Interviewer: A glutamine sits between a leucine and a glycine on one loop of this site. It belongs to our target, large ribosomal subunit protein eL27y from Arabidopsis thaliana.

The target sequence is: MVKFLKQNKAVILLQGRYAGKKAVIIKSFDDGTSDRRYGHCLVAGLKKYPSKVIRKDSAKKTAKKSRVKCFIKLVNYQHLMPTRYTLDVDLKEVATLDALKSKDKKVTALKEAKAKLEERFKTGKNRWFFTKLRF

The starting antibody Fv is: VH: EVQLVQSGAEVKKPGSSVKVSCKASGGSFSRSIFSWVRQAPGQGLEWMGVIYTFVGLANYAQKFQGRVTITADESTSTAYMELSSLRSEDTAVYYCARSEAGKSFVYSWGQGTLVTVSS VL: NFMLTQPHSVSESPGKTVTISCTRSSGSIIGGPVQWYQQRPGSAPTTVIYEDNKRPSGVPDRFSGSIDSSSNSASLTISGLKTEDEADYYCQSYDGPVRAWVFGGGTKLTVL

Predicted starting complex, target first:
């Protein structure tokens, strides 16, 4: 049983062009699927992180600094490092396997995920997730 | 083609430490995944741990947690494995193996380093 | 934590076919990729199969890998055995919960 890779667990990617980036698990497939062998997860993650927001910043400047860029992908278990952190943003209906089947659906899903993640960042919650990992 | 050259054989006393080096030539060091595997005389392969150079993170087999340290130095293109509190049971050939992030699980292997622990 | 169990030794005649098993003790064999390594005496291991059934460049197609979910095992099959195939063979897979790679105990292949 591989329960440490559950929905809402924050993880670090270990492979691919997003290696070193933080993501959250949307759904886990412990035994794989018909289309993909090995345990894997559907994850949504940060391609680009938001900037530090300070109390002096105007509302407009805060909004600019709060922007992120996202990715959604399937990642095998051996390429994920689970963390003790969680991110309880409801991405399940946005980031789906169906969304990965076409460019149009993926673009729509990324826009919606971006909006939800930006909203969460603006609350000040989950600071660790929105902070770039130091090398 | 990536080539891995390891440091020479060592003879150590119980309770001491050993640090084995693994110099890589070719490939992208900054995208490297270095694993360390040992093999006691007449025994099978045993995975010790890994370092992901691009995030600077290491992970160790539970058996070696607290005794092993795996590091990498990009400036010299060298990975290291240090094993402390040596016992006679640590006598083995120590291998480094390298793969690249985003590539298959096909490793390049070093030649191995014999570490002998005897009183 | 799981173990990978291999037969200690197998033997077969040149030109014949041998199969080496690798059984996973807990969790599903399809839960992680399976690699196979060949190690000749005095040498470092080399990969002969990765990701269950794929061959690296330079590995002859008489080496094949397979997965059997019902027995929770992987197999390495070597057809047209040659004397140069005499070696130790190890399976390997990934243990997600402990984030560790696991080797099987190894199988000595003798070609007589």
């Amino acid at each position: 049983m591989v329960k440490f890779l559950k929905q809402n667990k924050a993880v670090i990617l270990l492979q691919g062009r997003y290696a070193g980036k933080k993501a959250v698990i949307i759904k886990s497939f412990d035994d794989g699927t018909s289309d993909r062998r090995y345990g894997h997860c559907l994850v949504a993650g940060l391609k680009k992180y938001p900037s530090k927001v300070i109390r002096k910043d105007s509302a407009k400047k805060t909004a600019k600094k709060s922007r992120v860029k996202c990715f959604i992908k399937l990642v095998n278990y051996q390429h994920l490092m689970p963390t003790r952190y969680t991110l309880d943003v409801d991405l399940k209906e946005v980031a789906t396997l169906d969304a990965l089947k076409s460019k149009d659906k993926k673009v729509t899903a990324l826009k919606e995920a971006k909006a939800k993640l930006e909203e969460r960042f603006k609350t000040g919650k989950n600071r660790w997730f929105f902070t770039k990992l130091r090398f | 083609e990536v080539q891995l050259v390891q440091s020479g054989a060592e003879v150590k006393k119980p309770g001491s430490s050993v640090k084995v080096s693994c110099k890589a030539s070719g490939g992208s060091f900054s995208r490297s995944i270095f694993s360390w595997v040992r093999q006691a005389p007449g025994q099978g392969l045993e995975w010790m741990g890994v370092i992901y150079t691009f995030v600077g993170l290491a992970n160790y087999a539970q058996k070696f947690q607290g005794r092993v340290t795996i590091t990498a130095d990009e400036s010299t293109s060298t990975a290291y494995m240090e094993l402390s509190s040596l016992r006679s049971e640590d006598t083995a050939v120590y291998y480094c193996a390298r793969s690249e992030a985003g590539k298959s699980f096909v490793y390049s292997w070093g030649q191995g380093t014999l570490v002998t622990v005897s009183s | 934590n799981f173990m990978l169990t291999q037969p200690h030794s197998v033997s077969e005649s040149p030109g014949k076919t041998v199969t080496i098993s690798c059984t996973r003790s807990s969790g599903s064999i399809i839960g992680g990729p399976v690699q196979w390594y060949q190690q000749r005496p005095g040498s470092a291991p080399t990969t002969v199969i990765y990701e269950d059934n794929k061959r690296p460049s330079g590995v002859p197609d008489r080496f094949s890998g397979s997965i059997d979910s019902s027995s929770n095992s992987a197999s390495l099959t070597i057809s047209g055995l040659k004397t140069e195939d005499e070696a130790d063979y190890y399976c390997q897979s990934y243990d997600g919960p402990v984030r560790a790679w696991v080797f099987g105990g190894g199988t000595k292949l003798t070609v007589l």

Designer: That is target Gln15, with numbering sequential along each chain rather than by an antibody scheme. All structures and binding outcomes here are computed, and none is measured in a lab. Each design is built on and compared with the best so far, the reference.

Interviewer: What comes of changing light-chain Ile30 to Gly and Pro33 to Tyr?

Designer: The start has no reliable pose to read contacts from. Predicted binding stays about the same, and the placement remains uncertain, so the start is still the reference.

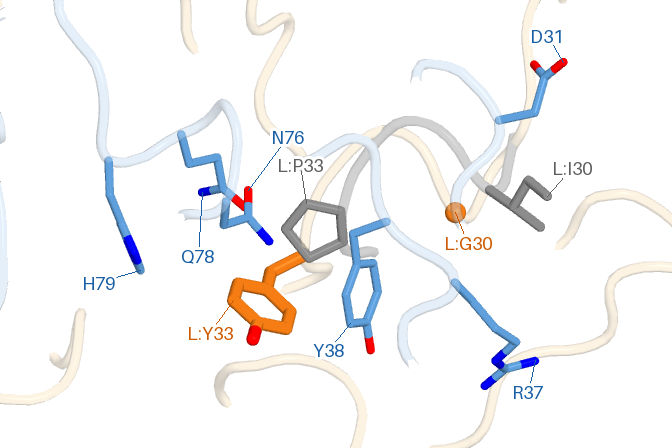
Light-chain Ile30 to Gly and Pro33 to Tyr near target Tyr38 and Gln78, with old side chains gray, new ones orange and target residues blue. Dashes in these pictures mark polar contacts in a single prediction; the description keeps to bonds found in a majority of the models.

Interviewer: And heavy-chain Leu57 to Ile, with light-chain Ile30 to Pro and Gly31 to Arg?

Designer: These are predicted to improve binding, and this becomes the reference. Heavy-chain Ile57 rests on target Met81. Light-chain Pro30 grazes the target, while Arg31 forms a salt bridge with target Asp31 and a backbone hydrogen bond with Gly39. Charge pairing may help settle the pose, though no change is isolated.

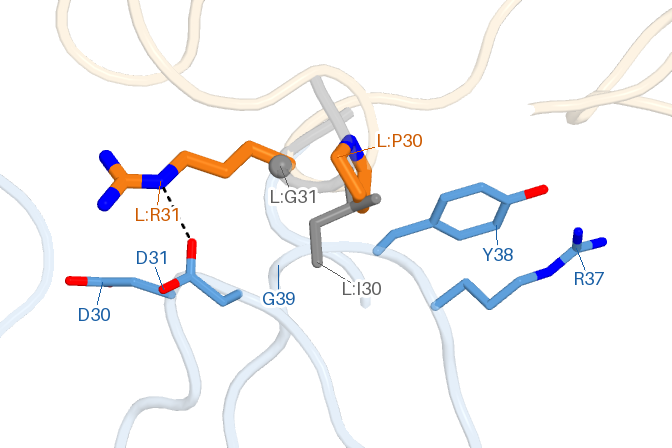
Light-chain Ile30 to Pro and Gly31 to Arg beside target Asp30, Asp31 and Gly39.

Interviewer: What about light-chain Pro33 to Tyr and Gly96 to Ile?

Designer: Pro33 lies against target Tyr38 and Gln78, and Gly96 hardly reaches Phe4. The pair is predicted to improve binding greatly and is carried forward. Tyr33 keeps the Tyr38 contact and Ile96 meets target Tyr77 and Gln78, although the Asp31 salt bridge goes. Added nonpolar packing probably helps, and Tyr33 brings no gain in its earlier pairing.

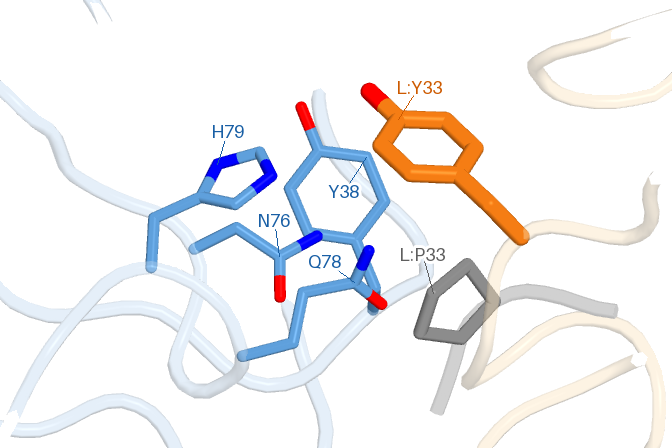
Light-chain Pro33 to Tyr beside target Tyr38 and Gln78.

Interviewer: How do heavy-chain Val55 to Thr and light-chain Arg31 to Tyr fare?

Designer: Val55 touches target Ile12, and Arg31 hydrogen-bonds to the target backbone at Asp31 and Arg37. Predicted binding hardly moves, so the reference stays. The pose shifts, putting Thr55 on target Met81 and Tyr31 on Gly39 and Tyr77, perhaps an even trade.

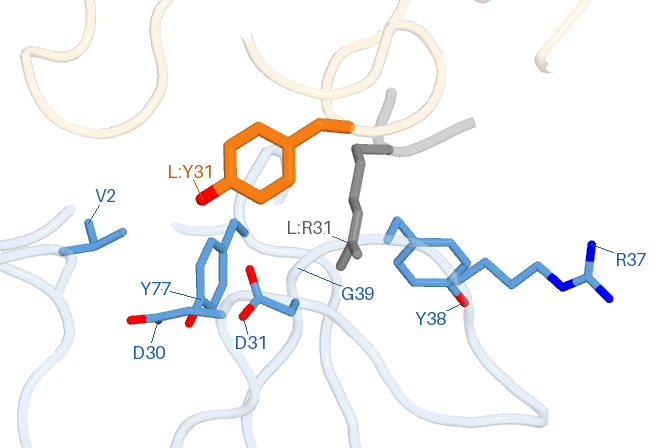
Light-chain Arg31 to Tyr among target Asp31, Gly39 and Tyr77.

Interviewer: Suppose we change heavy-chain Val55 to Ile and Ile57 to Tyr?

Designer: They sit on target Ile12 and Met81, respectively. The design is predicted to bind about equally well and is not kept. Ile55 adds target Met81, Leu133 and Phe135, and Tyr57 stays on Met81, so extra contacts need not mean a gain.

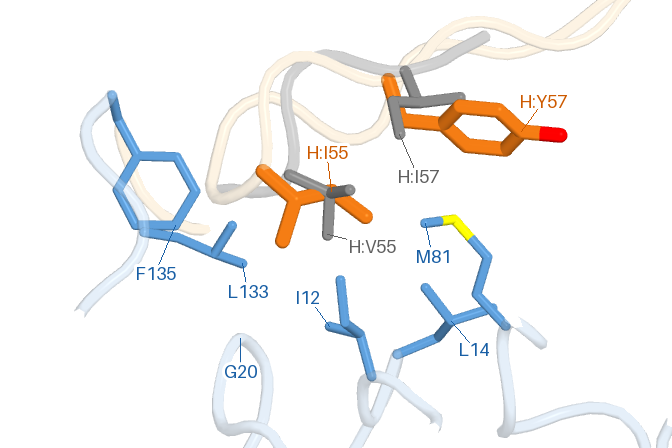
Heavy-chain Val55 to Ile and Ile57 to Tyr near target Ile12, Met81 and Phe135.

Interviewer: And heavy-chain Val55 to Ile paired with Tyr52 to Phe?

Designer: Tyr52 leans on target Leu14 and Met81, and Val55 on Ile12. Binding is predicted to hold level, leaving the reference in place. Phe52 retains Leu14, and Ile55 moves to target Phe135. The tyrosine hydroxyl appears dispensable here.

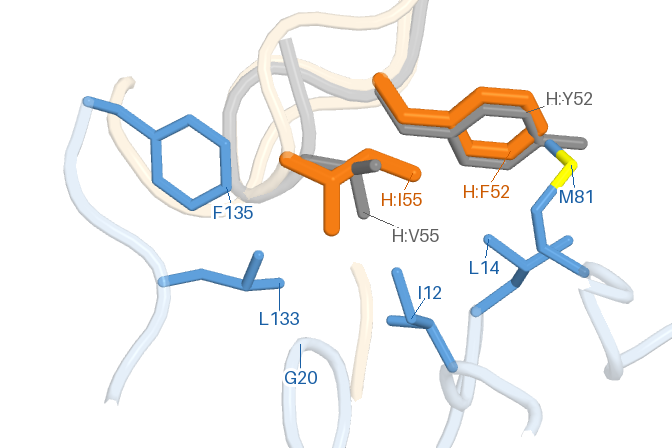
Heavy-chain Tyr52 to Phe and Val55 to Ile near target Leu14, Met81 and Phe135.

Interviewer: What of heavy-chain Ala101 to Arg and Ser104 to Ala, plus light-chain Tyr94 to Leu?

Designer: Ala101 hydrogen-bonds through its backbone to target Gln15 and Gly16, Ser104 brushes Gln15, and Tyr94 contacts target Gln78. This set is predicted to impair binding severely, and no dependable pose remains. Arginine may crowd the glutamine loop, but the other changes could also be responsible.

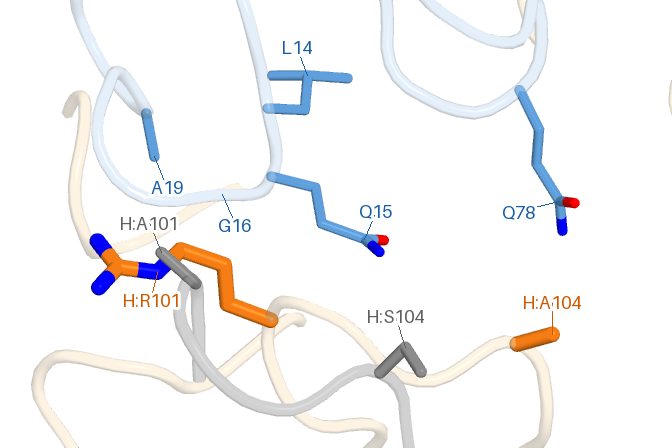
Heavy-chain Ala101 to Arg and Ser104 to Ala beside target Gln15 and Gly16.

Interviewer: How about heavy-chain Phe54 to Tyr and Val55 to Trp?

Designer: Phe54 nestles against target Leu14, Ala19 and Gly20, with Val55 on Ile12. A large loss of binding is predicted, and the antibody can no longer be placed with confidence. Possibly this nonpolar patch cannot accommodate both a hydroxyl and a bulky indole.

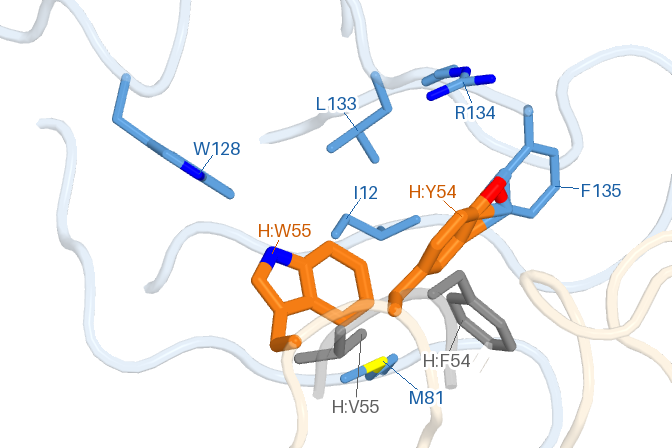
Heavy-chain Phe54 to Tyr and Val55 to Trp near target Ile12, Met81 and Phe135, with the old binder laid onto the new pose.

Interviewer: What happens with heavy-chain Gly56 to Asp and Lys103 to Thr, and light-chain Arg31 to Ser?

Designer: Gly56 skims target Phe135, the Lys103 backbone bonds to Gln15, and Arg31 bonds to Asp31 and Arg37. The changes are predicted to impair binding greatly. Asp56 presses on Phe135, while Thr103 and Ser31 make only faint contact. Lost hydrogen bonds and a charge against a nonpolar ring are both plausible costs.

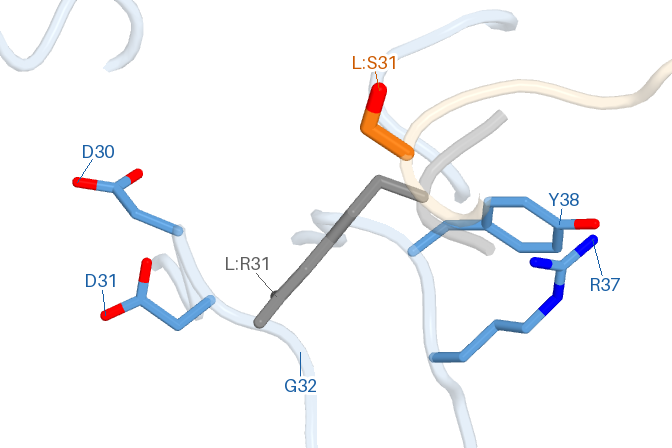
Light-chain Arg31 to Ser near target Asp31, Arg37 and Tyr38.

Interviewer: And heavy-chain Glu100 to Asp with light-chain Pro97 to Ser?

Designer: Glu100 only grazes target Gln15, and Pro97 has no consistent contact. Together the changes are predicted to improve binding, giving a new reference. The Asp100 backbone bonds to Gln15. Ser97 brushes target Phe4, while light-chain Ile96 and Arg99 gain target Val2 and Phe4, respectively. Both antibody loops may simply sit better.

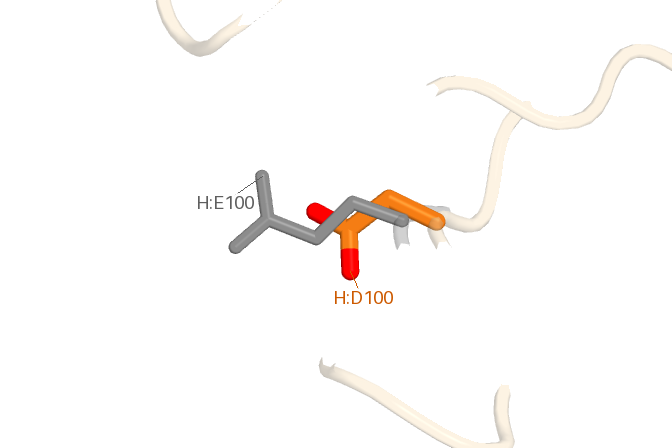
Heavy-chain Glu100 to Asp, with no target residue close enough to be drawn.

Interviewer: What follows from heavy-chain Ala101 to Ser and light-chain Arg99 to Ile?

Designer: Ala101 bonds to target Gln15 and Gly16, and Arg99 lies across Phe4 and Pro82. This is predicted to impair binding. Ser101 keeps only the Gly16 bond and Ile99 only Pro82, suggesting that arginine's reach is useful.

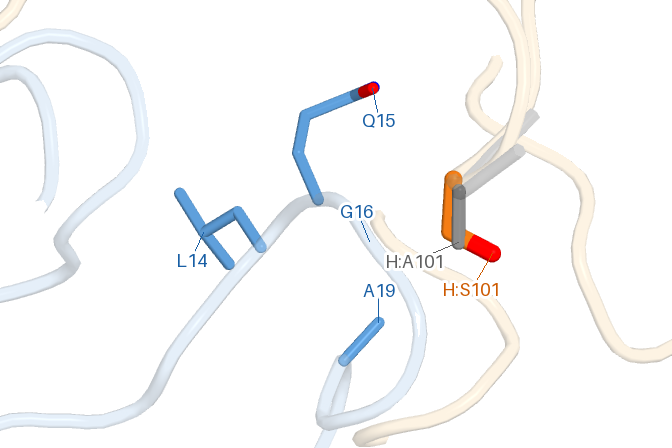
Heavy-chain Ala101 to Ser beside target Gln15 and Gly16.

Interviewer: What if heavy-chain Ala101 to Ser comes with light-chain Arg31 to Lys and Ile96 to Gly?

Designer: Ala101 holds the glutamine loop, Arg31 bonds to the backbone of target Asp31, and Ile96 touches Val2 and Tyr77. Predicted binding weakens. Ser101 preserves alanine's bonds this time and Lys31 forms a salt bridge with Asp31, but Gly96 scarcely reaches the target. Lost packing is a likely cause, though serine is not cleared.

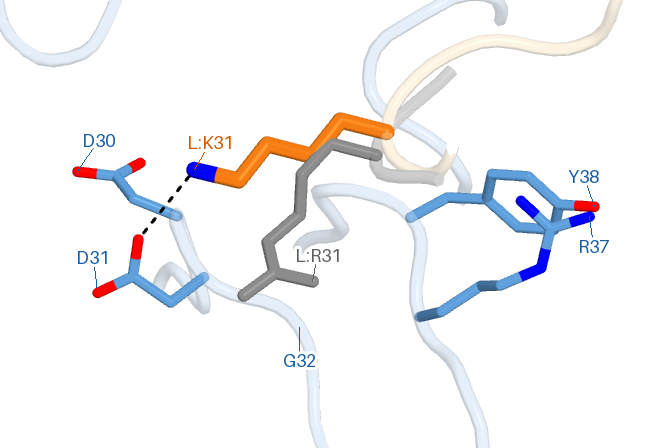
Light-chain Arg31 to Lys near target Asp30 and Asp31.

Interviewer: How do light-chain Pro30 to Gly and Arg31 to Ile compare?

Designer: The Pro30 backbone bonds to target Arg37, and Arg31 to Asp31. Replacing both is predicted to impair binding sharply. Ile31 fits against target Asp31, Tyr38 and Gly39, but Gly30 loses the Arg37 bond and heavy-chain Asp100 releases Gln15. Glycine may leave the loop too flexible.

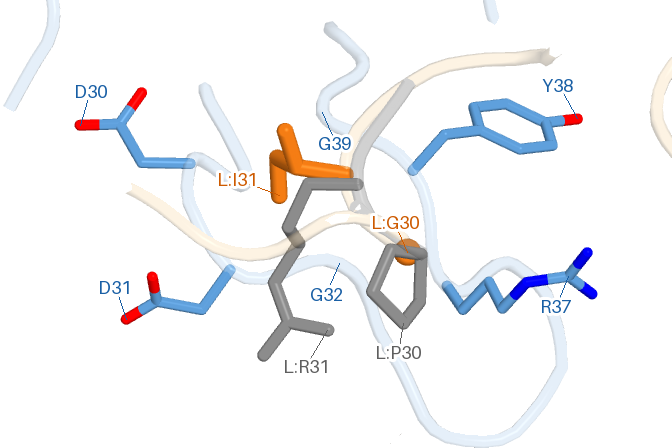
Light-chain Pro30 to Gly and Arg31 to Ile beside target Asp31, Arg37 and Gly39.

Interviewer: And heavy-chain Ser104 to Gln with light-chain Pro30 to Asp?

Designer: Ser104 lightly touches target Gln15, and Pro30 bonds to Arg37. The pair is predicted to impair binding. Gln104 bonds to the backbone of target Leu14 and Asp30 forms a salt bridge with Arg37, yet heavy-chain Asp100, Ala101 and Lys103 all lose their bonds to Gln15. The longer side chain may displace that glutamine.

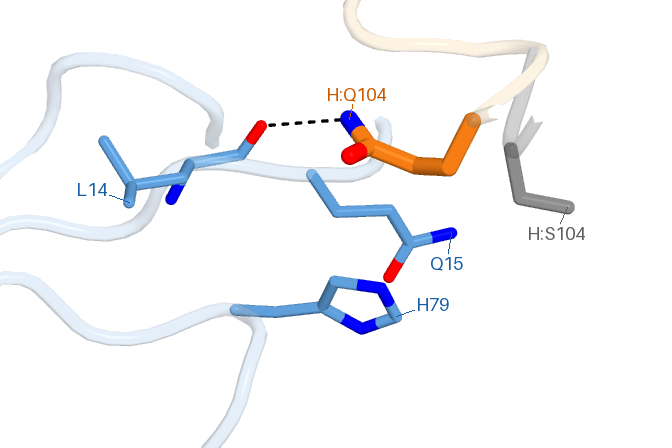
Heavy-chain Ser104 to Gln among target Leu14, Gln15 and His79.

Interviewer: What about light-chain Pro30 to Ile, Arg31 to Gly and Tyr33 to Pro?

Designer: These contact target Arg37, Asp31 and Tyr38, respectively. Restoring the starting residues is predicted to impair binding. Pro33 still meets Tyr38, but Ile30 and Gly31 only skim the surface, so their missing hydrogen bonds may account for it.

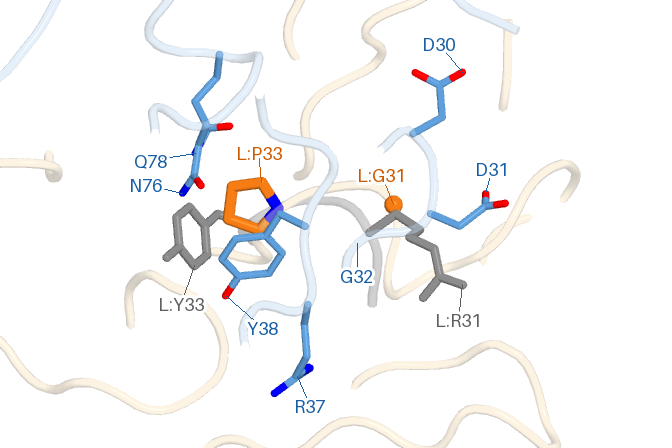
Light-chain Arg31 to Gly and Tyr33 to Pro near target Asp31, Tyr38 and Gln78.

Interviewer: Where do heavy-chain Arg31 to Thr and light-chain Asp52 to Gln and Ser97 to Val lead?

Designer: This arginine bonds to the backbone of target Gly16, Asp52 forms a salt bridge with Arg37, and Ser97 grazes Phe4. The changes are predicted to impair binding slightly. None of the replacements holds a stable contact, so those interactions seem secondary, or are offset by new ones elsewhere.

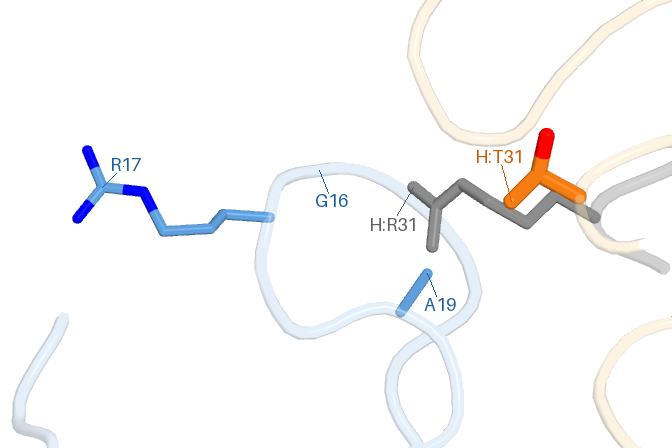
Heavy-chain Arg31 to Thr near target Gly16, Arg17 and Ala19.

Interviewer: And heavy-chain Phe54 to Ile with light-chain Tyr33 to Gln?

Designer: Phe54 spans target Leu14, Ala19, Gly20 and Phe135, while Tyr33 rests on Tyr38. Predicted binding falls steeply. Ile54 keeps only Ala19 and Gly20, Gln33 turns to target Gln78, and heavy-chain Asp100 and Ala101 lose their Gln15 bonds. Either ring, or both, may brace the wider interface.

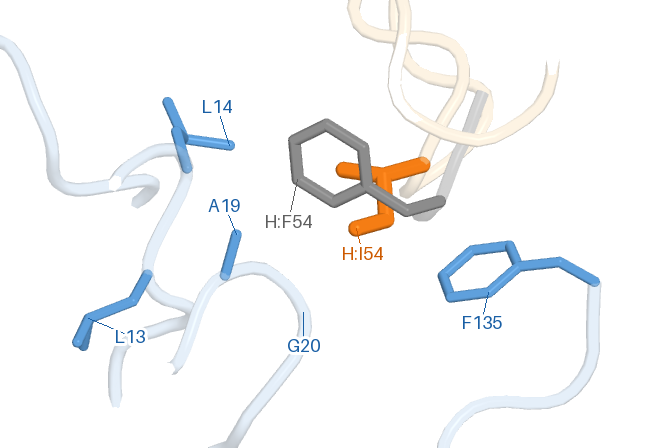
Heavy-chain Phe54 to Ile among target Leu14, Ala19, Gly20 and Phe135.

Interviewer: Which design ranks highest overall?

Designer: The one carrying heavy-chain Ile57 and Asp100 with light-chain Pro30, Arg31, Tyr33, Ile96 and Ser97. It is predicted to bind far better than the start, with a confidently modelled interface.

Its sequence is: VH: EVQLVQSGAEVKKPGSSVKVSCKASGGSFSRSIFSWVRQAPGQGLEWMGVIYTFVGIANYAQKFQGRVTITADESTSTAYMELSSLRSEDTAVYYCARSDAGKSFVYSWGQGTLVTVSS VL: NFMLTQPHSVSESPGKTVTISCTRSSGSIPRGYVQWYQQRPGSAPTTVIYEDNKRPSGVPDRFSGSIDSSSNSASLTISGLKTEDEADYYCQSYDISVRAWVFGGGTKLTVL

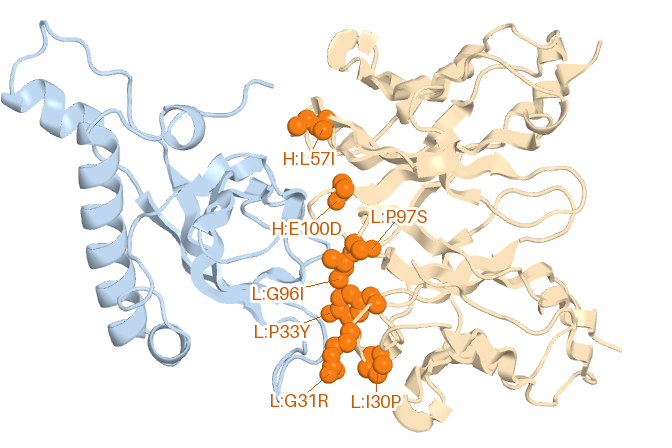
The whole final complex, with the target pale blue, the binder pale orange and side chains that differ from the start as orange spheres.

Interviewer: So what does this target want from a binder?

Designer: Because the changes come in groups, single-position preferences are inferences. The predictions favor a heavy-chain loop that offers the backbone of Asp100, Ala101 and Lys103 to target Gln15, with small residues at 101 and 104. For the nonpolar patch of target Ile12, Leu14, Met81 and Phe135, they favor heavy-chain Phe54, an aromatic ring at 52 and a modest branched residue at 55, while 57 accepts Ile or Tyr.

On the light chain, they favor rigid Pro30 and long Arg31 by target Arg37 and Asp31, although Tyr31 is tolerated in a shifted pose. Light-chain Tyr33, Tyr94, Ile96 and Arg99 supply packing against target Tyr38, Gln78, Tyr77 and Phe4, respectively. The predictions disfavor designs that crowd the glutamine, enlarge heavy-chain 54 and 55 together, or strip away those packing side chains, even when a new salt bridge appears.